# Reshaping a helical minibinder against a clostridial DNA-binding protein

A lone cysteine, in a short loop between two helices, marked the binding site on the target, a bacterial DNA-binding protein from Clostridia. The starting binder was a helical minibinder of 92 residues. All structures and binding outcomes described here came from computer prediction, and none was measured.

Target sequence: MLTKEIINETAKRMGCYRKDARELLLQHFVSVLTEAAVRGEKVHLAGLGTFYPARSRKPRKDGIRQTVLKFKAAKPLLRRINPNDGGELK

Starting binder: SEEEEREERRETIRLLRLLRRISRRFVRKYSSPAASPEQRRRFRRSGVRRILRRVRRALRALLEGRISAREAKEAGLQAVVRFISAATAVVS

Co-folded model of the target and the binder:
Amino acid sequence: MLTKEIINETAKRMGCYRKDARELLLQHFVSVLTEAAVRGEKVHLAGLGTFYPARSRKPRKDGIRQTVLKFKAAKPLLRRINPNDGGELK
Amino acid sequence: SEEEEREERRETIRLLRLLRRISRRFVRKYSSPAASPEQRRRFRRSGVRRILRRVRRALRALLEGRISAREAKEAGLQAVVRFISAATAVVS
């Protein structure tokens, strides 16, 4: 799914202009996420999951472990992705 | 610098006007008979009307000089996250 398609579908569902959905998502929402990541803060999005900073497990060629941005999906989302898993999600 | 502060004020006004416009249209859509009963119920619980009120209040205060551009920007960015979360609960 391309960025244009995401913006168009979001605008349709929200009932707003495409240019407004684009500005909300690509300028302001992304900026909040990226600035929080730079500050080392987690961002929790209800119904989706949590973006959080973490150290990479493997160091780079220079031996330095990078801080990377990771995502953990919310358990209700994982249940929807895995509807036939009658067992508990780990 | 004064130029940076004036630019921040203009950008913040634009953000708050954007949030007001999106929220107002969202309220119109999901409070209408065209929305399903389930969507209308989720909308009533979502708090989007409260977000719209807070955005309107912050914009008015900024335009009238009662709060700083920084204070208004913080309110606007908080409203971005709150609106996206609330809207997701309605449209899911």

The binder met the target with two helices. Helix 1 laid Leu18 and Ile22 against target Leu24, paired Arg14 and Arg21 with target Glu23 and Asp20, and followed the target's backbone from Lys12 toward Cys16. Helix 4 set Leu77, Val80, Val81, Phe83 and Ile84 against a nonpolar surface formed by target Met14, Leu24, Phe29 and Val32.

Each candidate carried several swaps and was compared with the reference, meaning the best design up to that point. Swaps always refer to binder positions, and target residues are identified as such.

## F26R+K29E

Given F26R+K29E, the candidate was expected to fall far short of the reference in binding. On helix 1, Phe26 had rested against target Met14, and Lys29 had hydrogen-bonded to the backbone of target Lys12. No reliable pose emerged. Arginine brings charge to a nonpolar contact and glutamate cannot donate a hydrogen bond to a carbonyl, so either swap could have hurt.

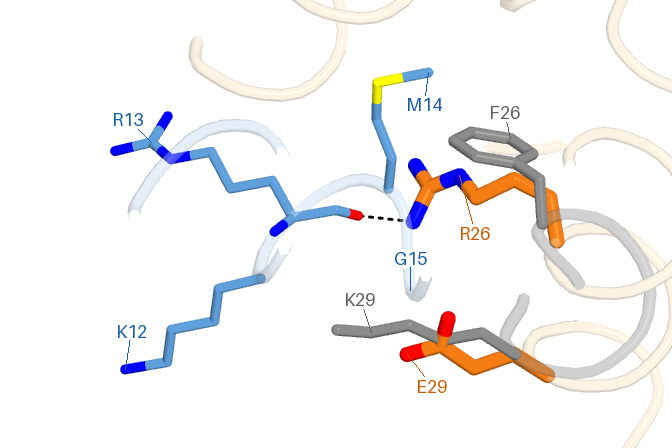
F26R+K29E beside target Lys12, Arg13, Met14 and Gly15, with old side chains in gray, new ones in orange and target residues in blue. Dashes in these pictures mark polar contacts in a single prediction; the description keeps to bonds found in a majority of the models.

## L15F+A79G

When L15F+A79G was introduced, predicted binding declined. Phe15 lay against target His28 as leucine had, and position 79 on helix 4 made no lasting contact in either form. Nearby, Leu18 lost target Leu24 and Val80 lost target His28. The larger ring may have displaced its neighbors, or glycine may have loosened the helix.

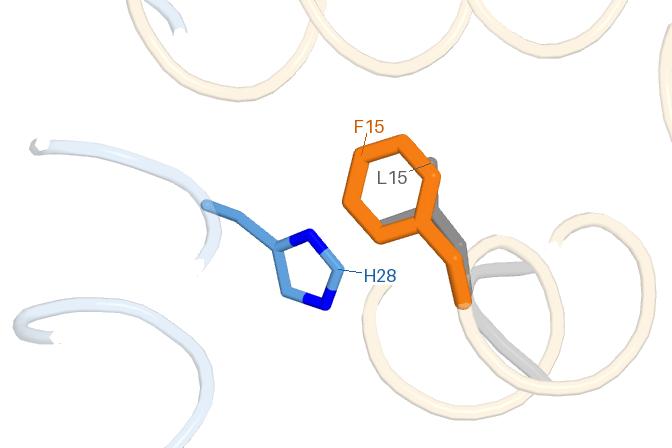
L15F beside target His28.

## L15N+I22K+R25W

With L15N+I22K+R25W, predicted affinity dropped far below that of the reference, and the binder could not be placed with confidence. Leu15 had touched target His28, and Ile22 had nestled among target Cys16, Asp20 and Leu24. Arg25 had leaned on target Tyr17 while bonding to the backbone of target Gly15. Burying a lysine or losing arginine's reach could each have been costly.

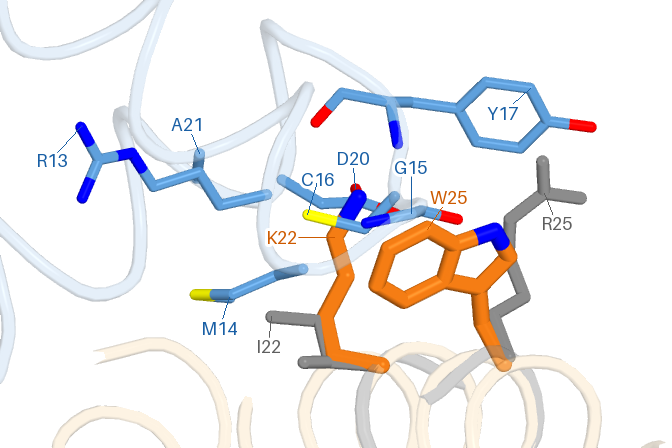
I22K+R25W laid onto the earlier design's pose, with target Arg13 through Tyr17, Asp20 and Ala21.

## F26Y+I84G

The modelled interaction of the F26Y+I84G candidate was far weaker than that of the reference. Again there was no dependable pose. Tyrosine added a hydroxyl to the ring that had met target Met14, while glycine removed the side chain that had met target Phe29. Glycine in helix 4 could both leave a cavity and weaken the helix, though its effect was not isolated.

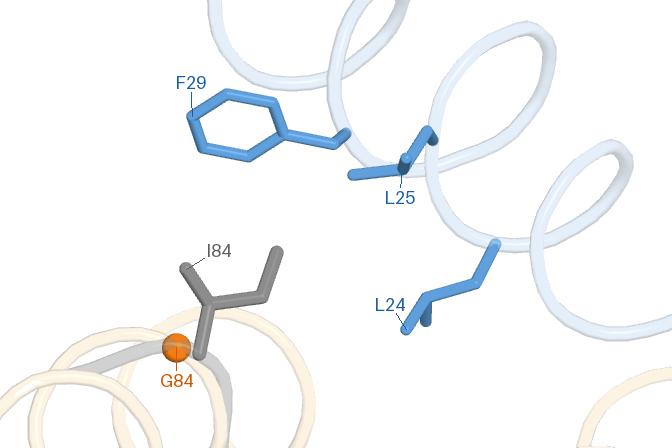
I84G laid onto the earlier design's pose, with target Leu24, Leu25 and Phe29.

## L77Q+V91I

The L77Q+V91I candidate showed improved predicted binding and became the reference. Gln77 kept leucine's contact with target Val32 and added a hydrogen bond to target Glu35. Glutamine suits such a border, with a nonpolar stem and a polar tip. At the end of helix 4, Ile91 lay against target Arg13 as valine had and gained a hydrogen bond to it through its own backbone. Either gain could have contributed.

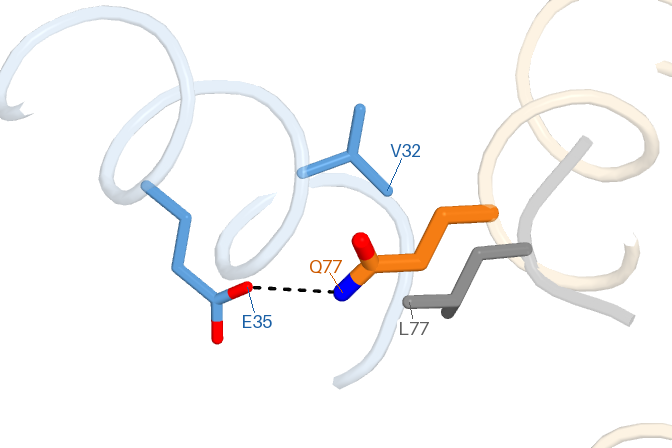
L77Q beside target Val32 and Glu35.

## Y30E+S85F+I91Y

Y30E+S85F+I91Y was predicted to bind far more loosely than the reference. Ser85 had only grazed the target, whereas Phe85 settled against target Leu45. However, Glu30 lost tyrosine's hydrogen bond to the backbone of target Arg13, and Tyr91 touched that arginine without Ile91's backbone bond. Lys29 also released target Lys12. The added nonpolar contacts, including some elsewhere on helix 4, apparently could not offset these losses.

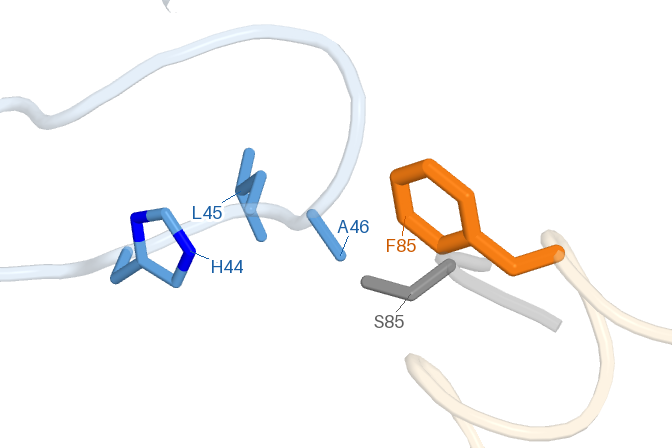
S85F beside target His44, Leu45 and Ala46.

## K29Y+V81F+S85W

Given K29Y+V81F+S85W, the candidate was expected to bind much less well than the reference. Phe81 kept valine's contact with target Val32 and added target Phe29. Trp85 covered target Leu45 and Ala46, bonding to the latter's backbone. Meanwhile Tyr29 lost lysine's bond to target Lys12, Gln77 let go of target Val32 and Glu35, and Val80 left target Phe29. The large rings may have pushed helix 4 out of position.

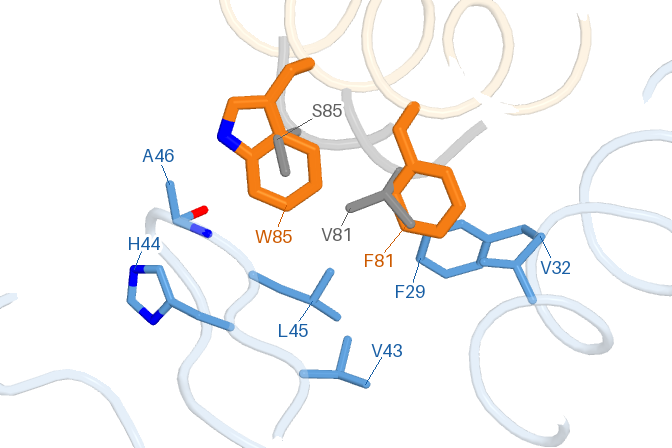
V81F+S85W beside target Phe29, Val32 and Val43 through Ala46.

## F26S+I91D

When F26S+I91D was introduced, predicted binding held about steady, and the reference was kept. Ser26 still touched target Met14 and also hydrogen-bonded to its backbone, while Asp91 only brushed target Arg13. Val81 moved from target Val32 to Leu45, and Ile84 gained target Leu24 and Leu25. These gains may have balanced the losses, and the ring at position 26 appeared dispensable in this combination.

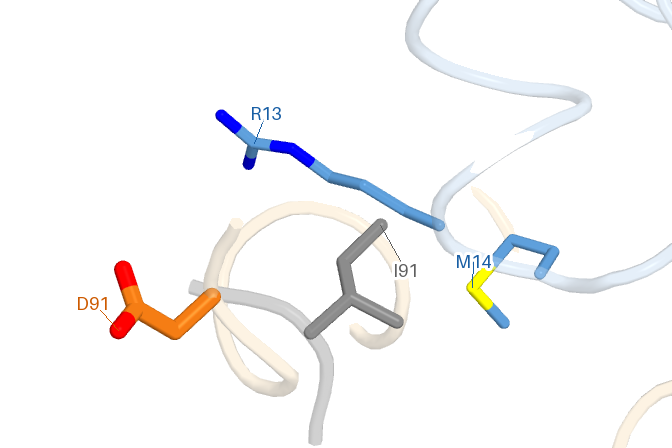
I91D beside target Arg13 and Met14.

## L18G+R21E

With L18G+R21E, computed affinity fell sharply. Leu18 had fitted among target Asp20, Glu23 and Leu24, where glycine held nothing. Glu21 gave up arginine's salt bridge to target Asp20, and the bridge from Arg14 to target Glu23 disappeared too. Helix 1 had lost both shape and charge complementarity to this acidic patch, which probably explained the drop.

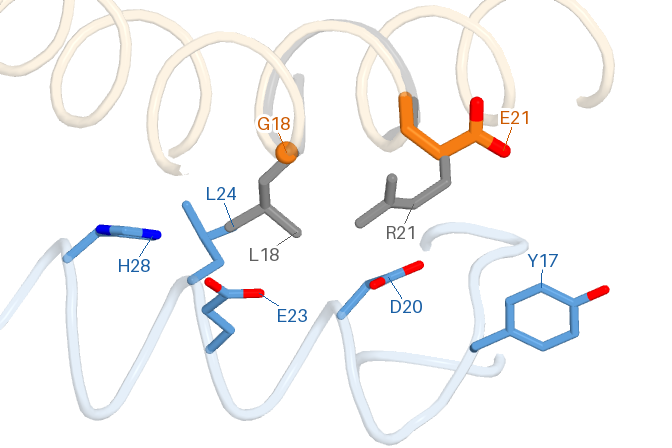
L18G+R21E beside target Tyr17, Asp20, Glu23, Leu24 and His28.

## V80N+S85Q

The V80N+S85Q candidate's modelled interaction lost much strength against the reference. Asn80 kept valine's neighbors, target Leu24, His28 and Phe29, and bonded to the backbone of target His28. Gln85 reached the backbone of target His44, although Ile91 lost its bond to target Arg13. Burying an amide among nonpolar groups may have cost more than the new hydrogen bonds returned.

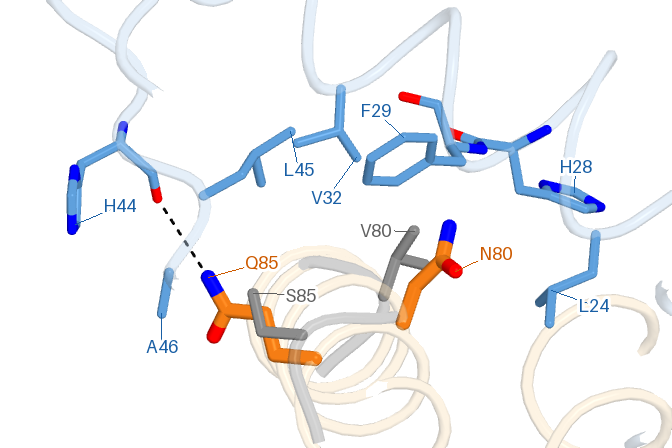
V80N+S85Q beside target Leu24, His28, Phe29, Val32 and His44 through Ala46.

## L18E+Y30F

The L18E+Y30F candidate showed reduced predicted binding. Glu18 hydrogen-bonded to target His28, but put a negative charge where leucine had sat beside target Asp20 and Glu23. Arg14 lost its salt bridge to the latter. Phe30, lacking a hydroxyl, traded the bond to target Arg13's backbone for contact with target Met14. Both the repulsion and the missing hydroxyl were plausible causes.

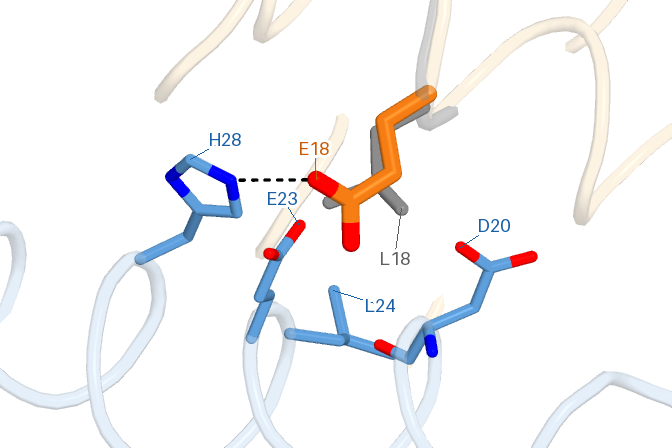
L18E beside target Asp20, Glu23, Leu24 and His28.

## F26I+I91E

F26I+I91E was predicted to be a far looser binder than the reference. Ile26 still met target Met14, and Glu91 still met target Arg13, though without the backbone bond. Farther away, Arg14, Lys29 and Val81 lost target Glu23, Lys12 and Val32, respectively. The local contacts did not explain why this pair fared so much worse than F26S+I91D.

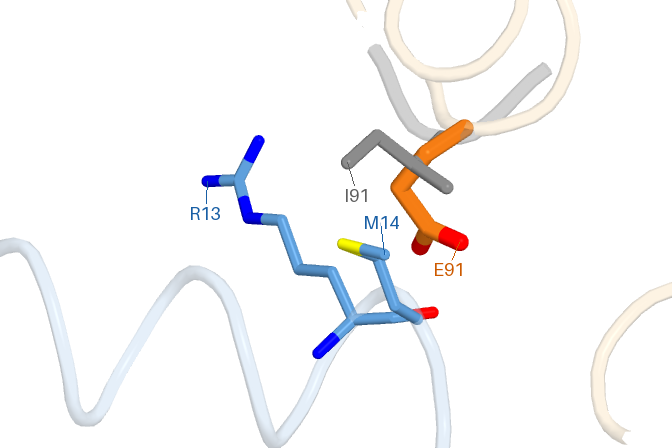
I91E beside target Arg13 and Met14.

## V27A+K29R+Q77F

Given V27A+K29R+Q77F, the candidate was expected to fall short of the reference. Position 27 made no lasting contact before or after, and Arg29 bonded to the backbone of target Arg13 instead of Lys12. Phe77 spread across target Ser31, Val32 and Glu35 but could not keep glutamine's hydrogen bond. That loss may have mattered, as may a new close approach between Arg21 and the like-charged target Lys19.

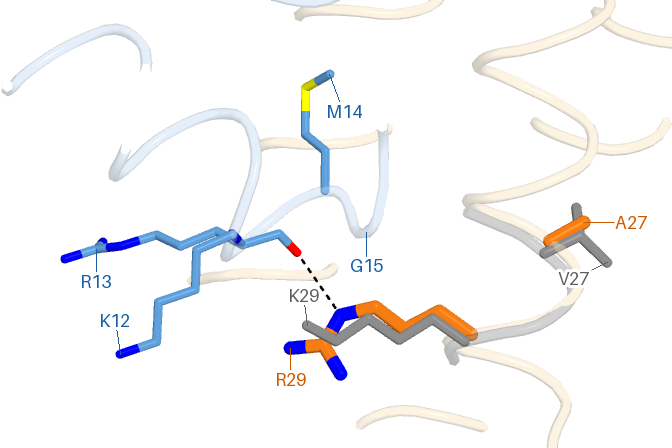
V27A+K29R beside target Lys12 through Gly15.

## K29Q+K73R

When K29Q+K73R was introduced, predicted binding stayed about level, and neither swap was carried forward. Gln29 shifted lysine's hydrogen bond from the backbone of target Lys12 to that of Arg13, suggesting that a neutral donor could serve here. On helix 4, Arg73 formed a salt bridge with target Glu35, which lysine had only skimmed. Exposed salt bridges often add little, since water competes for both partners.

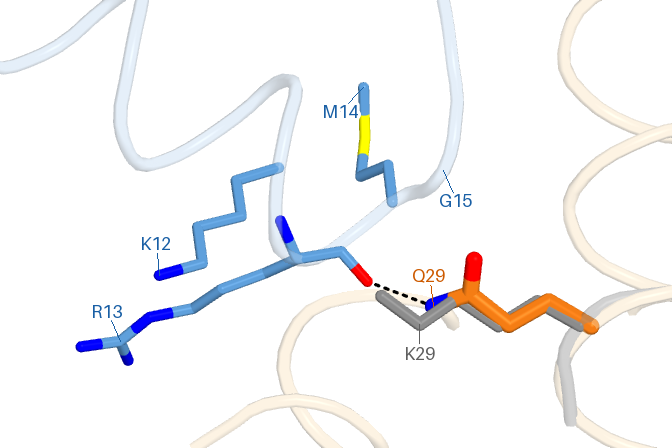
K29Q beside target Lys12 through Gly15.

## L15A+R82D+T88I

With L15A+R82D+T88I, predicted affinity rose, and this candidate became the reference. Thr88 had made no lasting contact, whereas the more hydrophobic Ile88 reached target Leu48. Ala15 largely withdrew from target His28, and position 82 stayed clear of the target. Ile84 gained target Leu45 and Arg25 gained target Cys16, while Val81 left target Val32. Extending the nonpolar interface onto the target's strands was a plausible benefit, but no swap could be credited alone.

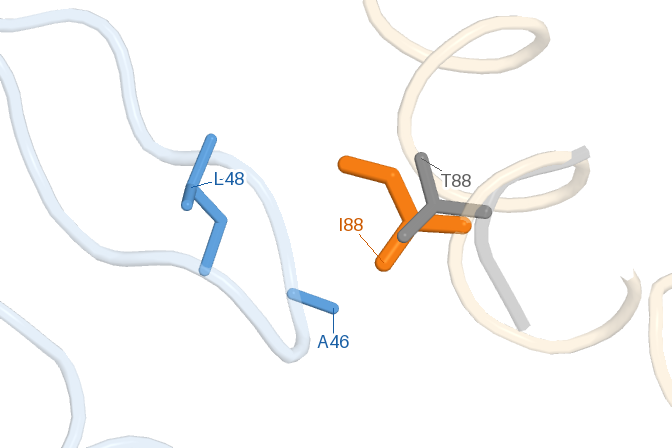
T88I beside target Ala46 and Leu48.

## R25N+K73I

The modelled interaction of the R25N+K73I candidate was weaker than that of the reference. Arg25 had stretched along target Cys16 and Tyr17 and bonded to the backbone of target Gly15, but the shorter asparagine scarcely reached that loop. Lys73 formed a salt bridge with target Glu35 in this reference, and isoleucine made no lasting contact there. Both sites seemed to suit long, positively charged side chains.

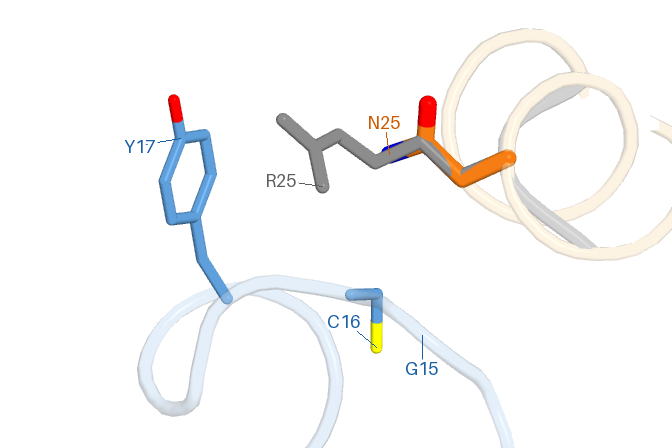
R25N beside target Gly15, Cys16 and Tyr17.

## L18M+S85E

The L18M+S85E candidate showed essentially unchanged predicted binding and was not adopted. Met18 kept leucine's contacts with target Asp20, Glu23 and Leu24 and added target His28, consistent with a site suited to uncharged bulk. Glu85 retained the bond to target Ala46's backbone that serine made in this reference, and lay against target Leu45 and Ala46. Losses elsewhere, including Ile91's bond to target Arg13, may have offset the gains.

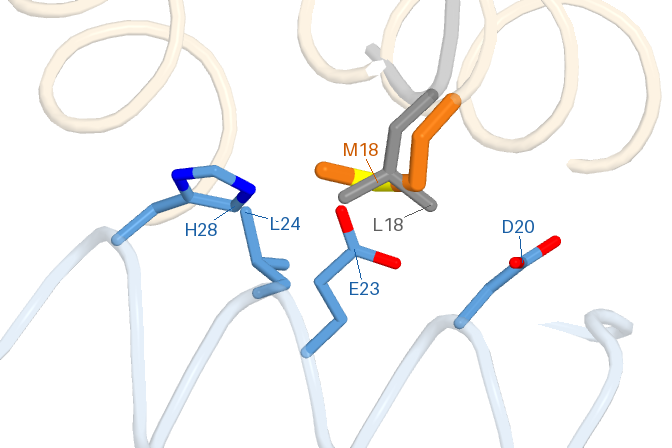
L18M beside target Asp20, Glu23, Leu24 and His28.

## F26H+Q77L+I84V

F26H+Q77L+I84V was predicted to bind far less tightly than the reference. His26 exchanged nonpolar contact with target Met14 for a hydrogen bond to its backbone. Leu77 kept target Val32 but lost the bond to target Glu35, and Lys73's salt bridge there vanished too. Val84 touched target Phe29 but no longer Leu45. Even conservative-looking swaps seemed able to add up to a large loss.

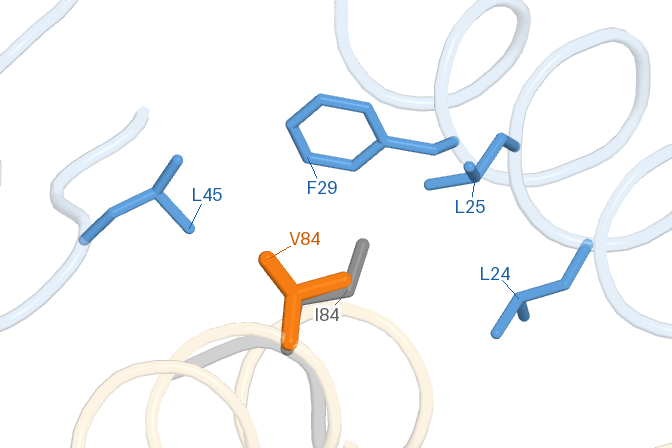
I84V beside target Leu24, Leu25, Phe29 and Leu45.

## The final design

The best design combined L77Q+V91I with L15A+R82D+T88I. It was predicted to bind far better than the starting binder, and its interface was modelled with confidence.

Final binder: SEEEEREERRETIRALRLLRRISRRFVRKYSSPAASPEQRRRFRRSGVRRILRRVRRALRALLEGRISAREAKEAGQQAVVDFISAAIAVIS

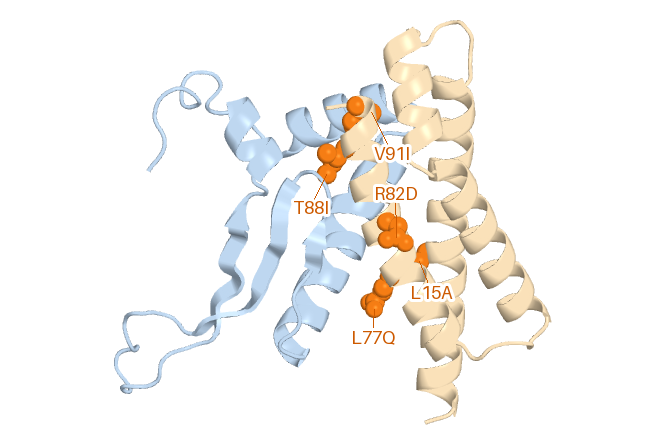
The final complex, with the target in pale blue, the binder in pale orange and side chains that differ from the start as orange spheres.

## What this target wants

The predictions favored a nonpolar center bordered by hydrogen bonds and salt bridges. Because swaps always came in groups, each preference remained an inference.

On helix 4, they favored valine at 80 against target Leu24, His28, Phe29 and Val32, and isoleucine at 84 against target Phe29 and Leu45. Val81, Phe83 and Ile88 completed this surface, meeting target Val43, Met14 and Leu48, respectively. At its edges, Lys73 and Gln77 engaged target Glu35, Ser85 bonded to target Ala46, and Ile91 met target Arg13.

On helix 1, they favored leucine or methionine at 18, isoleucine at 22, and a positive charge at 21 facing target Asp20. Arg25, Tyr30 and lysine or glutamine at 29 supplied donors for the target backbone from Lys12 to Gly15. Position 26 accepted phenylalanine or, in one combination, serine, and alanine sufficed at 15.

The predictions disfavored candidates with acidic residues at 18 or 21, glycine at 18 or 84, polar groups at 22 or 80, a shortened side chain at 84, or large rings at 81 and 85. New contacts tended to accompany better predicted binding only when most of the existing interface survived.